# Helices, strands and loops: fitting an antibody to a GST N-terminal domain

How does an antibody grip a surface where glutamines and charged residues, already well served by water, surround scattered nonpolar side chains? Covering a nonpolar group is generally favorable, but burying a polar one has a cost unless it finds a new partner. That is the problem posed by this target, a GST N-terminal domain-containing protein from Pseudomonadota.

Target sequence: MKWFFKTFFKTLRIVMTPFMLLWEMVTTPKGVVRQPQAQRLVDQQCQNLALYQFKTCPFCIKVRRELSRLSLDIALLDAQKQPQNREALLQGGGRIKVPCLKITDEQGNIQWMYESSDIIQYLHGRFA

Starting antibody Fv: VH: QVQLVQSGAEVKKPGASVKVSCKGSGYDFKYTYVHWVRQAPGQRLEWIGEIFPYLRNTKYNQKFKGRVTLTVDISASTAYMELSSLRSEDTAVYYCARDYGLGYFDIWGQGTLVTVSS VL: DVVMTQSPLSLPVTPGEPASISCRSSQSLLASYGVNYLNWYLQKPGQSPQLLIYGAVLRASGVPDRFSGSGSGTDFTLKISRVEAEDVGVYYCMQSLRTPWTFGQGTKVEIK

All structures and binding outcomes here are a model's predictions, and none comes from an assay. Antibody residues are marked HC (heavy chain) or LC (light chain) and numbered sequentially along each chain, not by an antibody scheme. Each trial mutates the parent sequence, meaning the best design so far, and is compared with it.

## The light chain along the glutamine-rich helix

Q: What does LC V57T do in CDR-L2?

A: It is predicted to diminish binding, so the parent sequence stays. LC Val57 rests against target Gln37, while the threonine variant cannot be placed reliably. The two side chains are similar in shape, which suggests that swapping a methyl for a hydroxyl is unfavorable here.

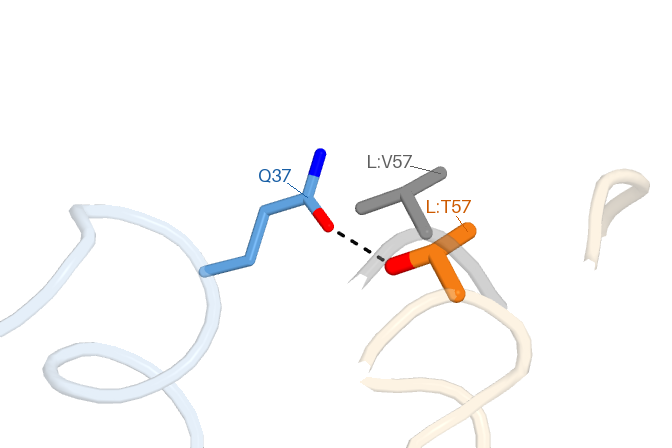
LC V57T beside target Gln37, with the old side chain gray, the new one orange and target residues blue. In every panel, a dashed line is a polar contact in that particular model; a bond that most other predictions lack is treated as absent in the text.

Q: What happens when LC Y33F removes a hydroxyl from CDR-L1?

A: Predicted binding is about the same, and the mutation is not kept. Phenylalanine lies against target Asp43, Gln44 and Gln47 as tyrosine does, although backbone hydrogen bonds with target Arg40 and Gln44 drop out. The hydroxyl appears dispensable.

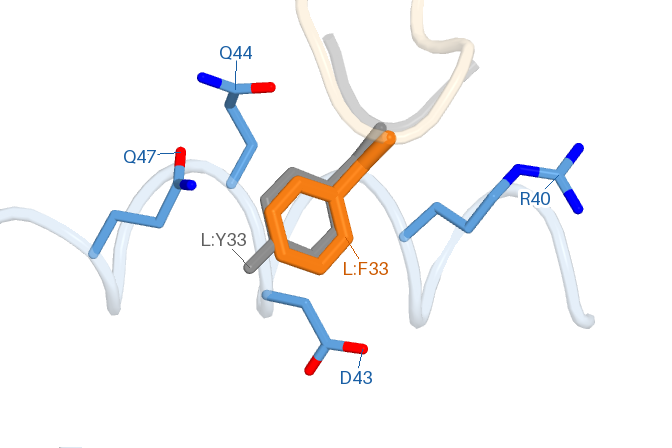
LC Y33F with target Arg40, Asp43, Gln44 and Gln47.

Q: How does LC Y33N fare at the same position?

A: This variant is less likely to bind, by the model, and is set aside. Its contacts are too uncertain to read. Since phenylalanine is tolerated, the likely loss is the broad ring lying along the helix, which a short amide cannot replace.

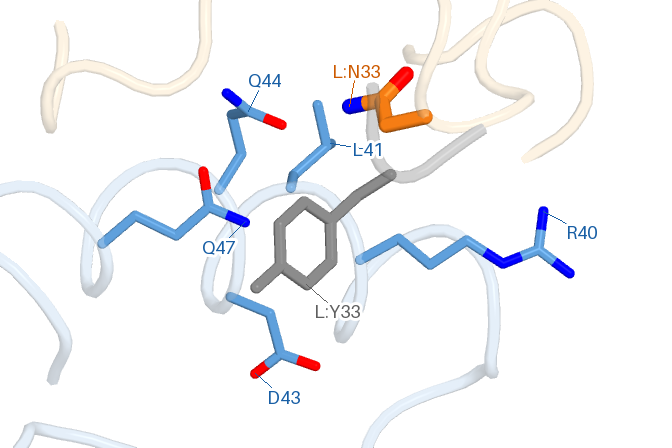
LC Y33N near target Asp43, Gln44 and Gln47.

## Both chains at the helices and a nearby loop

Q: What comes of HC Y31F, which removes a hydroxyl from CDR-H1?

A: The mutation is predicted to stabilize the complex and enters the parent sequence. Tyrosine hydrogen-bonds to target Asp118 and touches target Gln121 and Tyr122. Phenylalanine gives up that bond, keeps the other contacts, and also nestles against target Met113 and Asp118. The wider packing plausibly outweighs a hydrogen bond that water can also supply.

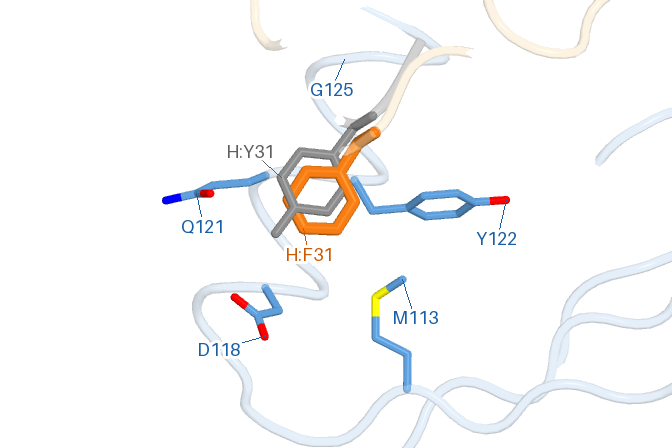
HC Y31F among target Met113, Asp118, Gln121 and Tyr122.

Q: How does the complex respond to LC V35W in CDR-L1?

A: Binding is predicted to diminish sharply, so valine stays. LC Val35 sits against target Arg40 and Leu41, and with tryptophan the model settles on no dependable arrangement. The indole is probably too bulky for this spot.

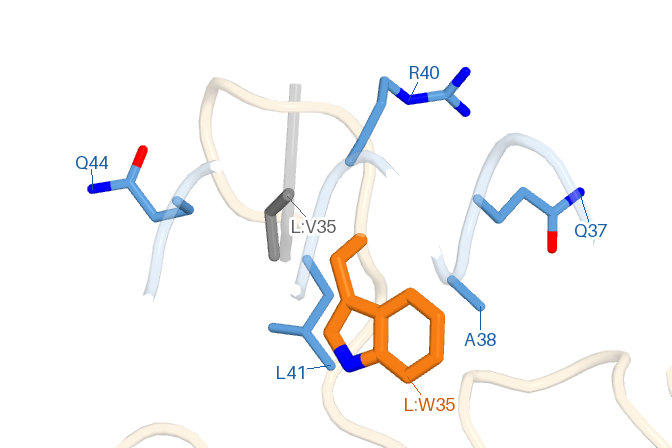
LC V35W facing target Arg40, Leu41 and Gln44.

Q: What about LC L58Y in CDR-L2?

A: It is predicted to destabilize the complex severely and is dropped. LC Leu58 meets target Gln35, Gln37 and Ala38 where the helix begins. The variant gives no trustworthy structure, but a longer, rigid ring may fit poorly there.

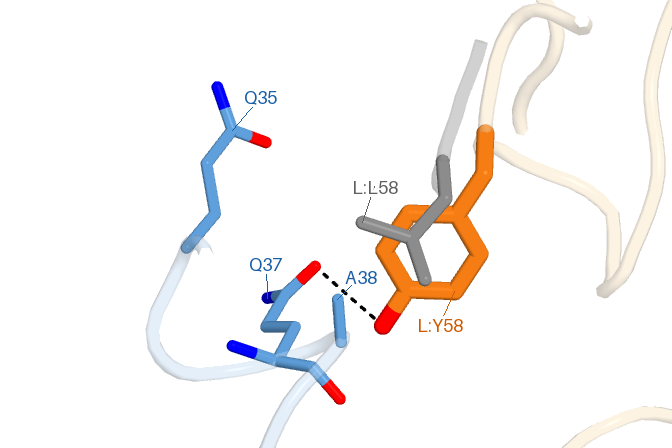
LC L58Y with target Gln35, Gln37 and Ala38.

Q: What follows when HC F31L trades the ring for a branched chain?

A: The variant is about as likely to bind, by the model, and phenylalanine remains. Leucine keeps target Gln121 and Tyr122 but loses target Met113 and Asp118. Elsewhere, HC Phe52 reaches target Met113 and HC Asn57 meets target Gln111, while LC Thr99 loses its hydrogen bond to target Glu106. These shifts may cancel out.

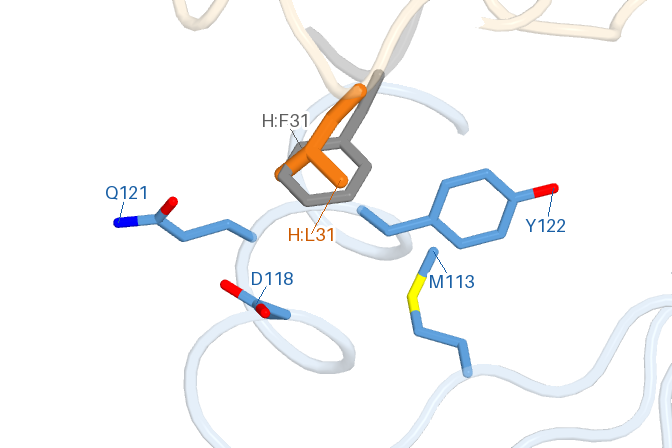
HC F31L beside target Met113, Asp118, Gln121 and Tyr122.

Q: What is the effect of LC T99S in CDR-L3?

A: Predicted stability hardly moves, and the parent sequence stands. Threonine hydrogen-bonds to target Glu106, whereas serine makes no lasting contact with the target. That bond seems to contribute little.

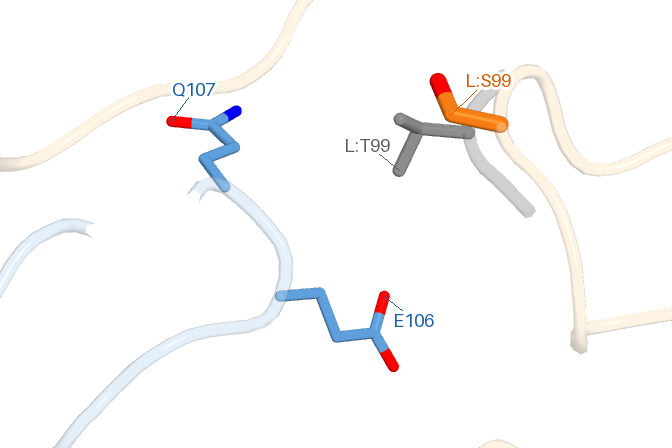
LC T99S near target Glu106 and Gln107.

Q: How does a small polar residue, HC F31T, compare?

A: It is predicted to diminish binding and is not carried forward. Threonine touches target Gln121 and Tyr122 and hydrogen-bonds to the backbone of the former. Contact with target Met113 and Asp118 disappears, as does the bond from LC Thr99 to target Glu106. Leucine tolerates those same losses, so threonine's smaller nonpolar surface may be the difference.

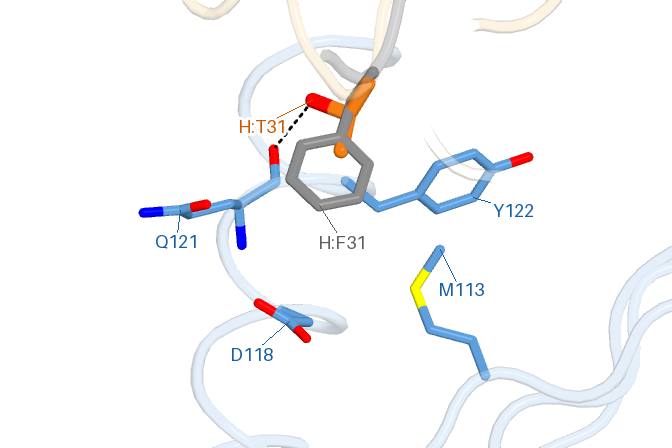
HC F31T with target Met113, Asp118, Gln121 and Tyr122.

## The heavy chain at the strands and C-terminus

Q: What happens when HC L55K puts a charge in CDR-H2?

A: The design becomes far less likely to bind, by the model, and leucine is retained. HC Leu55 leans on target Gln111, while lysine's placement is unresolved. Partly burying a charge against this strand may be costly.

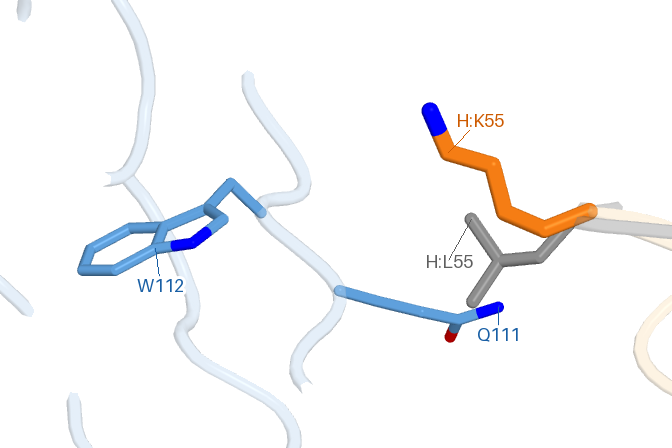
HC L55K beside target Gln111 and Trp112.

Q: And next door, what does HC Y54N do?

A: It is predicted to destabilize the complex greatly, so tyrosine stays. HC Tyr54 covers target Met113 and hydrogen-bonds to target Asp118. The model cannot position the variant with certainty, but asparagine is probably too short to do both jobs.

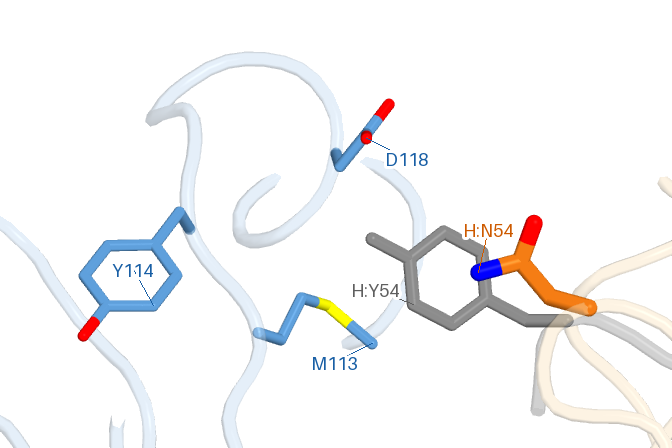
HC Y54N laid onto the earlier design's pose, with target Met113, Tyr114 and Asp118.

Q: How does HC Y100R in CDR-H3 turn out?

A: Arginine is predicted to boost binding and joins the parent sequence. Tyrosine lies over target Gly125 and Arg126, with a backbone hydrogen bond to the latter. Arginine instead hydrogen-bonds to the backbone of target Gly125 and Ala128, while LC Thr99 releases target Glu106. The target chain ends at Ala128, so a long, positive donor may suit the oxygens exposed there.

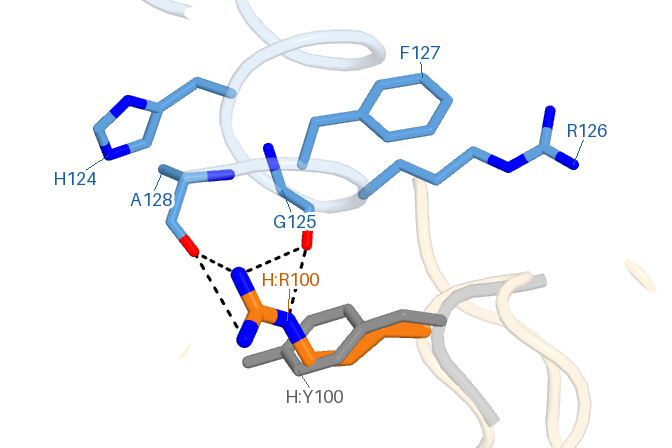
HC Y100R with target Gly125, Arg126, Phe127 and Ala128.

Q: What results from an aromatic ring in CDR-H2, HC L55F?

A: It is predicted to stabilize the complex greatly, and this variant becomes the parent sequence. Where leucine meets only target Gln111, phenylalanine spans target Gln111, Trp112 and Met113. HC Lys59 also gains a salt bridge to target Asp105, and LC Val35 reaches target Gln44, although HC Leu102 leaves target Gln45 and LC Leu58 leaves target Gln35. A flat, nonpolar face probably covers the strand better, and the salt bridge may help.

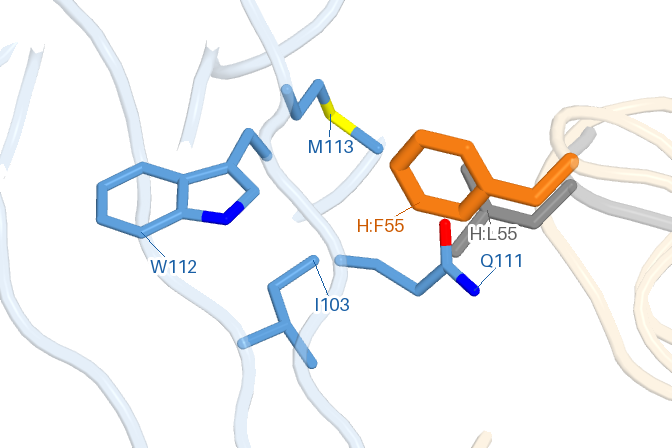
HC L55F against target Ile103, Gln111, Trp112 and Met113.

## CDR-H1 and CDR-L1 on the helices

Q: What does a positive charge, HC F31R, do?

A: Predicted binding is essentially unchanged, so phenylalanine stays. Arginine loses target Met113 but still touches target Asp118, Gln121 and Tyr122, adding a salt bridge to the aspartate and a hydrogen bond to the glutamine. HC Phe52 picks up target Met113, and HC Leu102 meets target Arg126. The cost of shedding water may offset the new polar bonds.

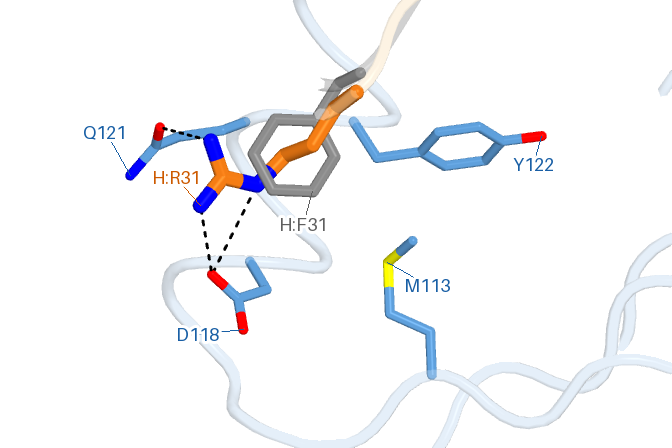
HC F31R among target Met113, Asp118, Gln121 and Tyr122.

Q: How does LC Y37W fare in CDR-L1?

A: By the model, it is about equally likely to bind, and it is not adopted. Both rings contact target Leu41 and Gln44 and hydrogen-bond to the latter. Tryptophan replaces the hydrogen bond to target Gln45 with packing, and HC Leu102 gains target Arg126. The exchange looks roughly even.

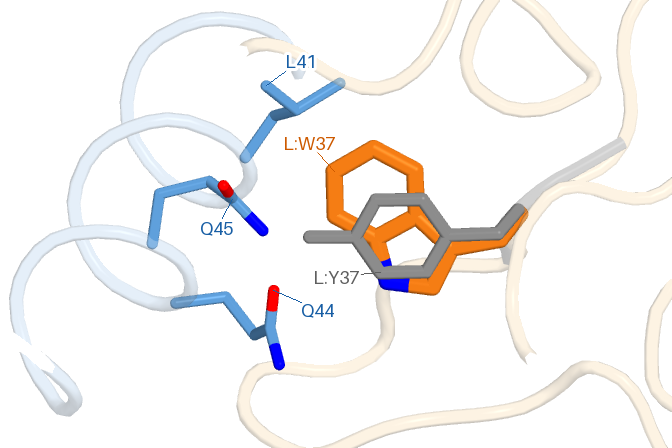
LC Y37W with target Leu41, Gln44 and Gln45.

Q: What is the outcome of HC F31I?

A: The complex is predicted to be about as stable, and the parent sequence holds. Of phenylalanine's contacts, isoleucine keeps only target Tyr122, but neighboring HC Lys30 forms a salt bridge with target Asp118, which may compensate.

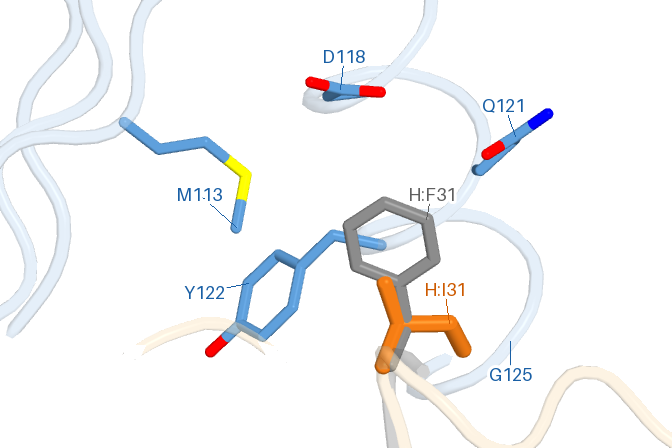
HC F31I near target Met113, Asp118, Gln121 and Tyr122.

## The interface as a whole

The best design carries HC Y31F+L55F+Y100R and, by the model, is far more likely to bind than the start.

Its sequence: VH: QVQLVQSGAEVKKPGASVKVSCKGSGYDFKFTYVHWVRQAPGQRLEWIGEIFPYFRNTKYNQKFKGRVTLTVDISASTAYMELSSLRSEDTAVYYCARDRGLGYFDIWGQGTLVTVSS VL: DVVMTQSPLSLPVTPGEPASISCRSSQSLLASYGVNYLNWYLQKPGQSPQLLIYGAVLRASGVPDRFSGSGSGTDFTLKISRVEAEDVGVYYCMQSLRTPWTFGQGTKVEIK

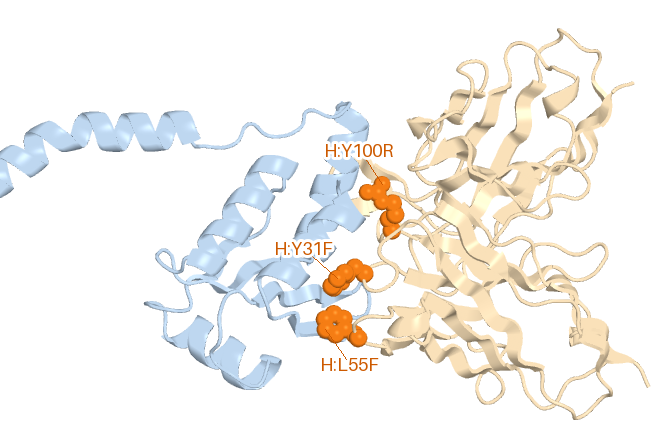
The final complex, with the target pale blue, the antibody pale orange and the side chains changed by HC Y31F+L55F+Y100R as orange spheres.

On the heavy chain, the predictions favor aromatic cover around target Met113. HC Phe55 spans the strand, HC Tyr54 also hydrogen-bonds to target Asp118, and nearby HC Lys59, never varied, pairs with target Asp105 and Glu106. HC position 31, against target Tyr122, is more permissive: phenylalanine, leucine, isoleucine and arginine fare alike, while tyrosine and threonine fall behind. At the target's C-terminus, HC Arg100 is favored over tyrosine, apparently as a donor to the backbone.

Along the helix from target Gln37 to Gln47, the predictions favor rings at LC positions 33 and 37 and compact nonpolar side chains at LC positions 35, 57 and 58. They argue against bulky aromatics at LC positions 35 and 58, a hydroxyl at LC position 57, lysine at HC position 55, and shrinking LC Tyr33 or HC Tyr54 to a short amide.